# Mutating a minibinder against a CheW-like domain

Our target was a CheW-like domain-containing protein.

Target sequence: MTVLTIIADGLDDAAIAAVLRDRQRRVAQAGDTAAHPTETLLAFDLGGIAHALPIGDVRAVAALPPVSRVPQTPGALLGLVAWRGAVVNLFAPAAALGREATAAGAMIVLRHDKPRIALAVDRLLGVVTAGVDPAPPTLTRLVDTGGGDRLTRIDPAQLIDHLLPKRLQEG

Starting minibinder: SLEVPTFAKGNKVHFLFFEDGELVLVIEAEKEGDFSDKEVKEAKKEAKKLAEKYLEKRRKERQ

Here is the predicted structure of the unmutated complex.
């Protein structure tokens, strides 16, 4: 018997937050299982190492499109890509994370604007669930995804902070 | 839209649904034992039905 479950709703940040709060509430009401809050992550390969981002921070995923390189690009910016009628800044997060990317084949478009951001990753691995750590977030953290597998969770806000110049502001 | 990135691993399959190029829904299919290709195709059909119902209901509630 196959069971279907909606595990993420990405139409609205408020709707996503409501779904996550409702899941936590149901777990508590379901009894004394000592269950901890969980989150849904998009898993990907970067330099031979499995990484993940919260699915709520993912706008889209796609095969890596042709890249318009920008001369004298500082830091992790690979260039510009066209995505559904918009220009998106494509970053190679491997260097910021101390990894060596071998062959980027996919991109993850983030739910960050001003500027629009995409990450070049080696390949997508799928979707996983991991326990939420109550400790303050760090750029990376090892998480267990069940079945004995671990992967490196990335905090999106801190990654973006590493990738972007901090003076990209008005006035 | 129509094509759905699909990730199968063991007894679970994940379907990612997009509207206007943006991710709007992730559905997990789970069974006892690993999914065959035929079972993935069947689960995808059911996941599309569920996604249509859910997204339509959600749109009506937001109007």

All the structures and binding effects here came from computer predictions, and none was measured in a laboratory.

## The strand that pairs with the target

We began with V26M. On the binder's third strand, V26 made backbone hydrogen bonds with target I7 and A8, and packed against those residues, I55 and V127. Against the starting design, our baseline, V26M likely lost on binding by a wide margin. The variant could not be placed reliably on the target. Perhaps the longer, more flexible methionine did not fit the space.

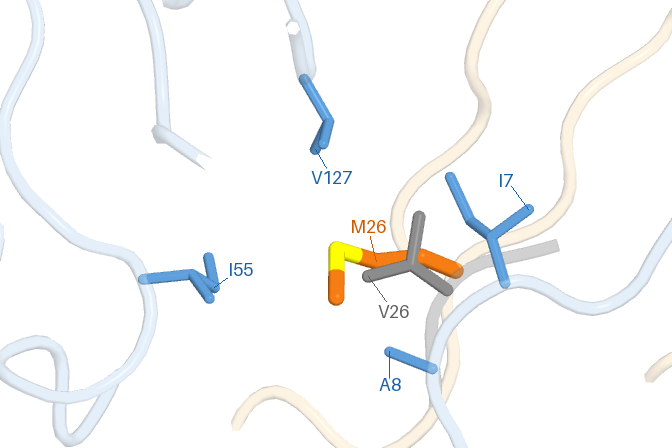
Binder mutation V26M, with the old side chain gray, the new one orange, and target I7, A8, I55 and V127 blue. In every panel, a dashed line is a polar contact in that particular model; the discussion ignores those that don't recur across predictions.

Next came E30V/A47I. Binder E30 paired its backbone with target V3, while A47, on the binder's helix, only grazed target L4. Next to the baseline, this variant was predicted to bind far worse. No dependable complex emerged. Isoleucine may have crowded the helix against the paired strands, but either mutation could have been responsible.

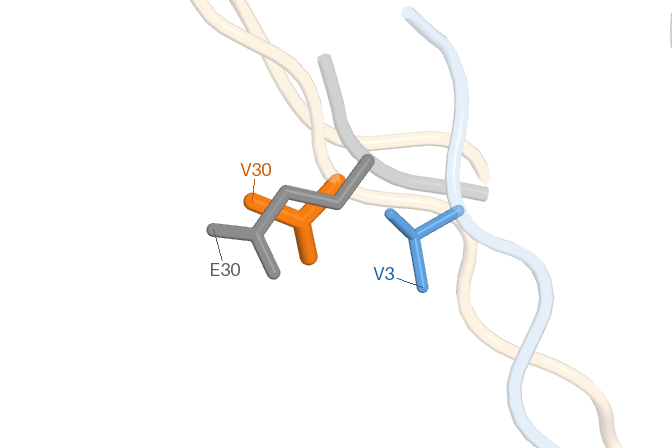
Binder E30V near target V3, with the variant laid onto the earlier pose.

In L25K/R62Y, binder L25 had rested against target I6 and D9, and binder R62 had formed a salt bridge with target D12. The pair was likely a setback, so the baseline stayed. The binding arrangement became uncertain. Putting a charge beside a hydrophobic residue and removing a salt bridge were both plausible costs.

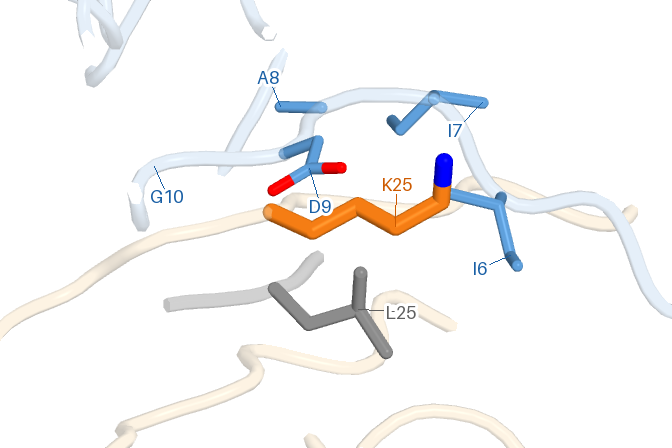
Binder L25K laid onto the earlier pose, beside target I6 through G10.

## The edges of the interface

P5E changed a proline on the binder's first strand that had no consistent target contact. Grafting it onto the baseline improved the predicted grip, and we carried it forward. Binder E5 made no lasting contact either, but binder L16 now packed against target V127, while binder E22 lost its salt bridge to target R111. Proline lacks a backbone NH and often distorts strands, so replacing it may have helped the sheet settle.

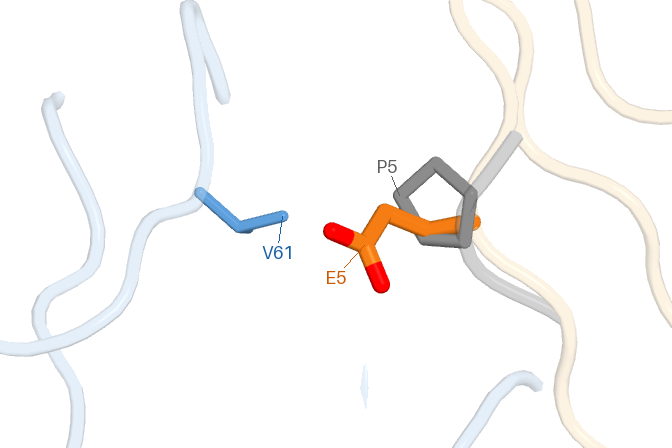
Binder P5E, shown with target V61.

K41E/K44E reversed two charges on the binder's helix, where neither lysine had steadily touched the target. In the prediction, this left the binder about as potent as the baseline, and we set it aside. The glutamates found no regular partners, which may be why the reversal mattered so little.

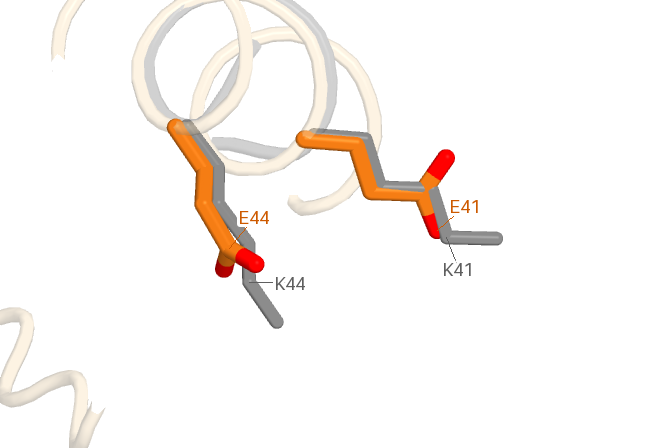
Binder K41E/K44E, with no target residue close enough to draw.

The next step was E19D/K41E. Binder E19 had brushed target L11, and binder K41 lay away from the interface. Under these mutations, predicted binding was better, and both joined P5E in the baseline. Neither new residue held a target contact, so the contacts did not explain the gain.

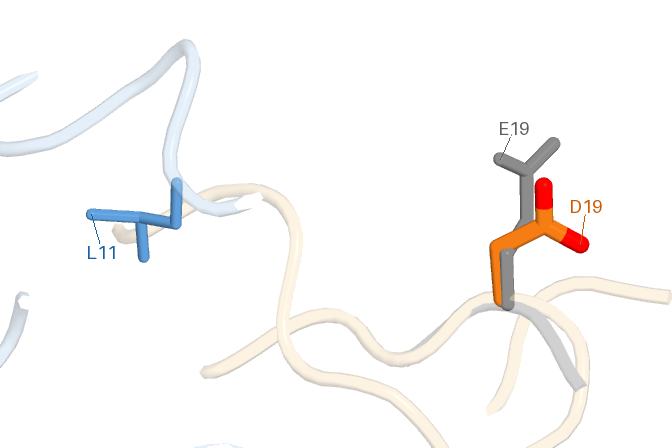
Binder E19D, shown with target L11.

## The face of the sheet

With L16Y/R58H, we changed binder L16, which lay against target V127, and binder R58, which at this point only skimmed target D9, G10 and D12. Against the baseline, the pair likely lost heavily on binding. There was no trustworthy placement to inspect. Tyrosine's bulk was one suspect, though this step could not separate it from the loss of arginine near acidic residues.

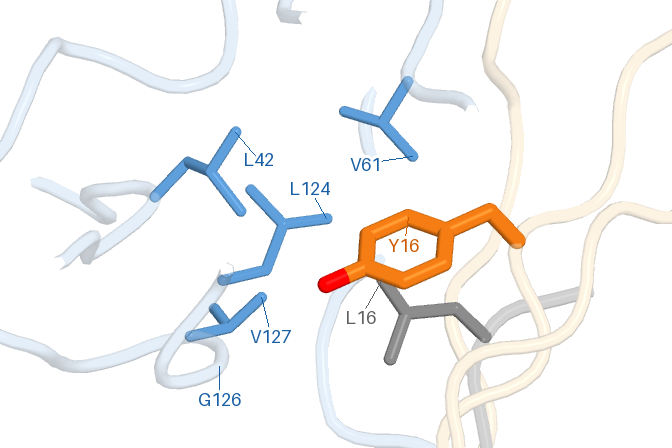
Binder L16Y among target L42, V61, L124, G126 and V127.

V26I returned to the binder valine that paired with and packed against target I7 and A8. The variant was predicted to bind about as well as the baseline, so valine stayed. Isoleucine kept those contacts and reached target L11 and I55, while binder E22 picked up target D12. Like valine, isoleucine branches at the beta carbon and favors strands, which may explain why it was tolerated where methionine was not.

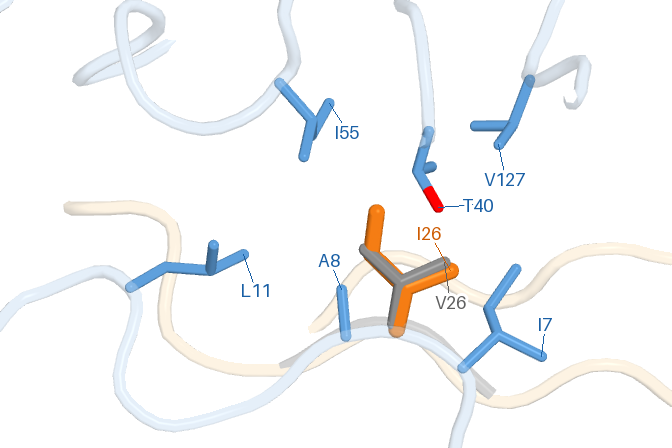
Binder V26I among target I7, A8, L11, I55 and V127.

H14V replaced a histidine on the binder's second strand that leaned on target V127. It was likely a large setback. Valine still packed against target V127, so the contacts alone gave no explanation. Something about the histidine ring, perhaps its shape or polarity, seemed to matter.

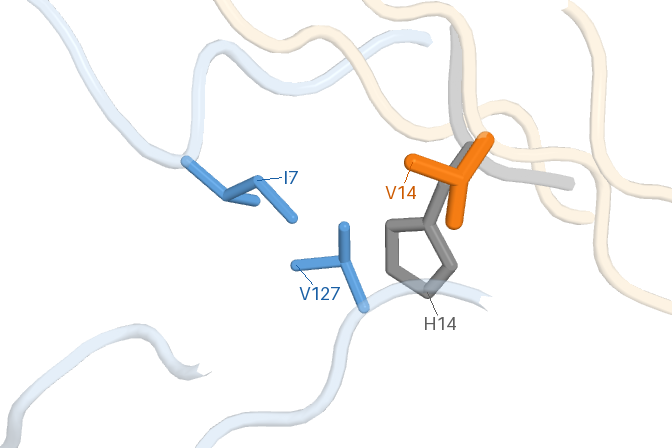
Binder H14V beside target I7 and V127.

Then came F18W/E22H. Binder F18 covered target A60 and V61, and binder E22 formed salt bridges with target R59 and, in this baseline, R111. Introducing the pair greatly loosened the modelled grip, leaving no convincing bound arrangement. Tryptophan may have been too large, and a mostly neutral histidine would have been a poor substitute for an acid facing arginines.

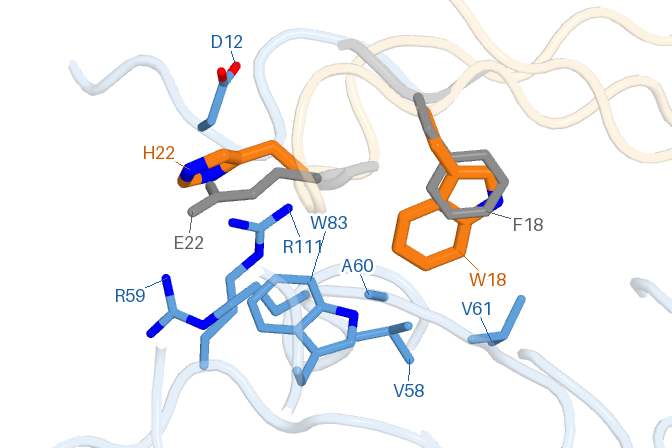
Binder F18W/E22H laid onto the earlier pose, near target R59, A60, V61, W83 and R111.

## Where the sheet and helix meet the target

In L25I/E28T, binder L25 had touched target I6 and D9, while binder E28 had paired its backbone with target T5 and lain against I7. Relative to the baseline, the mutations were expected to make the binder far less potent. Its position on the target became unclear. Both new residues ordinarily favor strands, so that preference apparently was not enough without the proper fit.

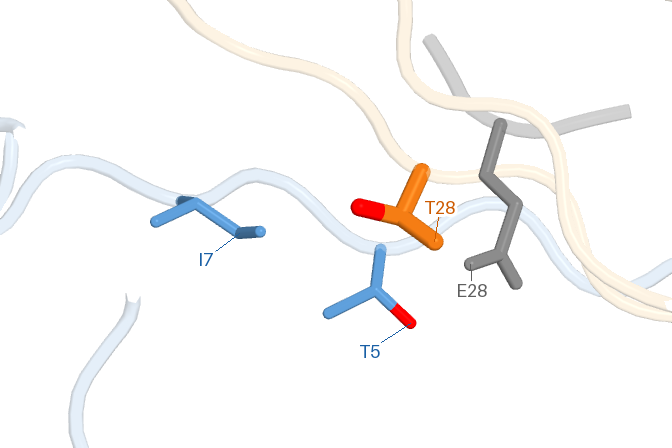
Binder E28T beside target T5 and I7.

E46D shortened an acidic side chain on the binder's helix that only just reached target L4. Predicted binding was essentially unaffected, and we kept the glutamate. Aspartate made the same glancing contact with the same charge, so presumably little had changed for the target.

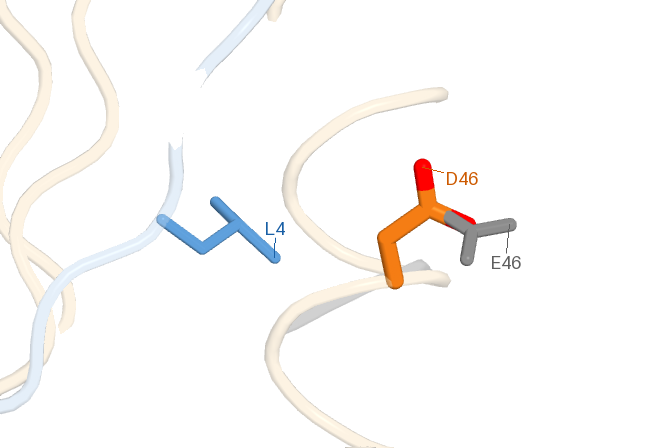
Binder E46D near target L4.

H14K/I27A altered binder H14, against target V127, and binder I27, against target L4 and I6. Compared with the baseline, it likely lost badly on binding. Lysine still met target V127, but alanine only grazed target T5, I6 and I7, and binder F7 lost contact with target L125. Reduced hydrophobic packing was a plausible cause, although H14V had suggested that losing the histidine could be costly by itself.

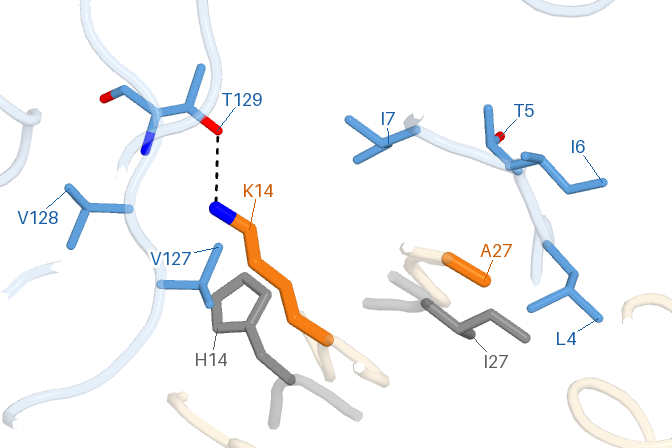
Binder H14K/I27A with target L4 through I7 and V127 through T129.

K44E/Y54A fell on the binder's helix. K44 had no regular target partner, whereas Y54 packed against target I6 and D9 and hydrogen-bonded to D9. Next to the baseline, this variant was predicted to bind better, and we carried both mutations forward.

Alanine scarcely reached target I6. Binder V24 gained a backbone hydrogen bond with target L11, and binder V26 packed against target I55. Meanwhile, binder D20, L25 and L50 lost contacts with target R84, D9 and L4, respectively. Removing the ring may have let the strands pair more fully, but Y54A was never tested alone.

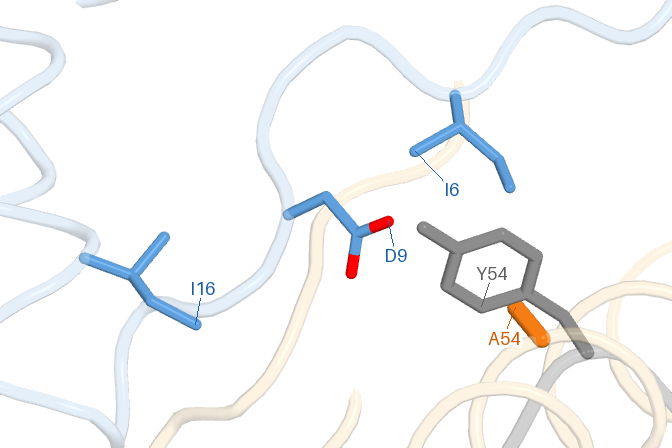
Binder Y54A near target I6, D9 and I16.

Before V26L/R62K, binder V26 paired with target I7 and A8 and packed against them and I55, while binder R62 only brushed target D13. This step was likely a setback. Leucine packed against target I7 and V127 but lost the backbone bond to A8, and lysine held no contact. Binder V24 also lost its backbone bond to target G10, and binder L16 and E22 lost their packing with target V127 and salt bridge with R111, respectively. Leucine, like methionine, lacks beta branching and may have disturbed the pairing, though R62K could have contributed.

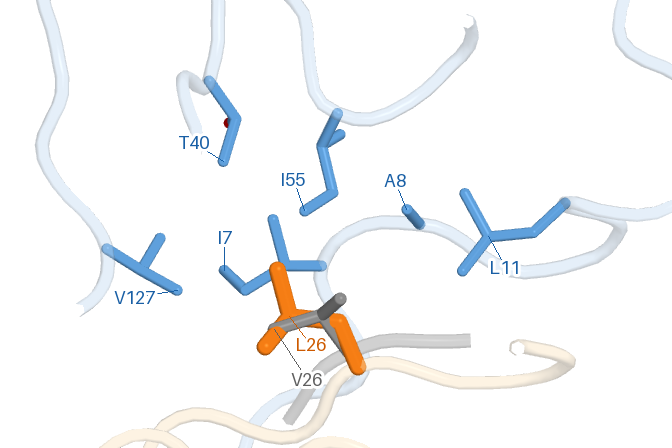
Binder V26L among target I7, A8, L11, I55 and V127.

We then saw L16Y alone, replacing the binder leucine that rested on target V127. Grafting it onto the baseline sharply weakened the predicted grip. Tyrosine lay against target L42 and V61 instead, binder F7 lost target L125 and G126, and binder V26 lost target I55. The larger ring seemed to find room at its neighbors' expense.

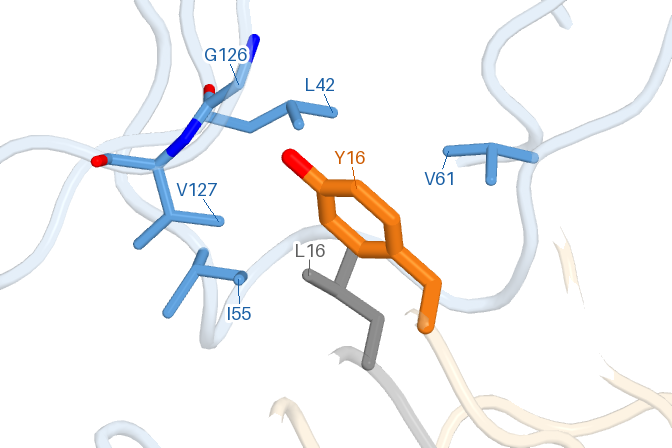
Binder L16Y among target L42, I55, V61, G126 and V127.

L50I changed a binder helix residue that sat against target I6. It left the binder about equally potent in the prediction, and was not kept. Isoleucine touched target L4 as well as I6, while binder L25 gained target D9 and binder A29 gained target L4. The site seemed to accept either hydrophobic shape, and as with V26I, extra contacts brought no clear predicted benefit.

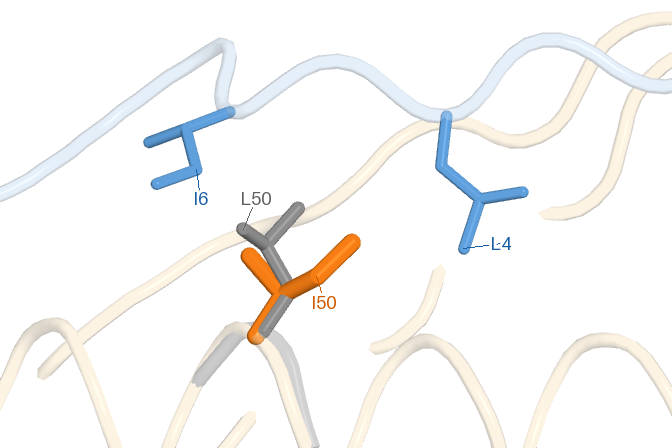
Binder L50I beside target L4 and I6.

## The interface as a whole

The best design carried P5E/E19D/K41E/K44E/Y54A. It was predicted to bind far better than the start, with a confidently modelled interface.

Final sequence: SLEVETFAKGNKVHFLFFDDGELVLVIEAEKEGDFSDKEVEEAEKEAKKLAEKALEKRRKERQ

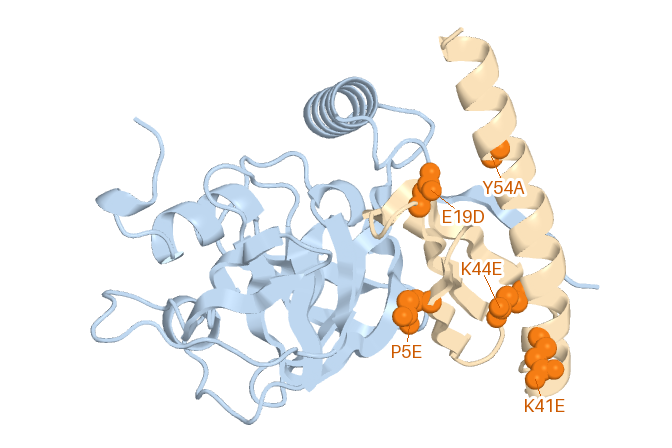
The whole final complex, with the target pale blue, the binder pale orange, and side chains that differ from the start as orange spheres.

So what did this target want? The predictions favored a binder strand, from V24 to E30, pairing its backbone with the target between V3 and L11. Hydrophobic side chains supported it: binder L23 against target L11, I55 and V58, and binder L25, I27 and L50 around target I6. Binder position 26 suited a beta-branched valine or isoleucine.

Across the sheet, the predictions favored histidine at binder position 14 and leucine at 16, both against target V127. The best design also kept binder F7 on target L124 through G126, binder F18 on target A60 and V61, acidic binder E22 facing target R59 and R111, and basic binder R58 facing target D9 and D12, though none of these was tested alone.

The predictions argued against methionine or leucine at binder position 26, tyrosine at 16, and replacing H14, and, less certainly, against a charge at 25 or a small residue at 27. They favored preserving that core and changing its surroundings, with glutamate for the proline at 5 and, as parts of paired mutations, aspartate at 19, glutamates at 41 and 44, and alanine at 54.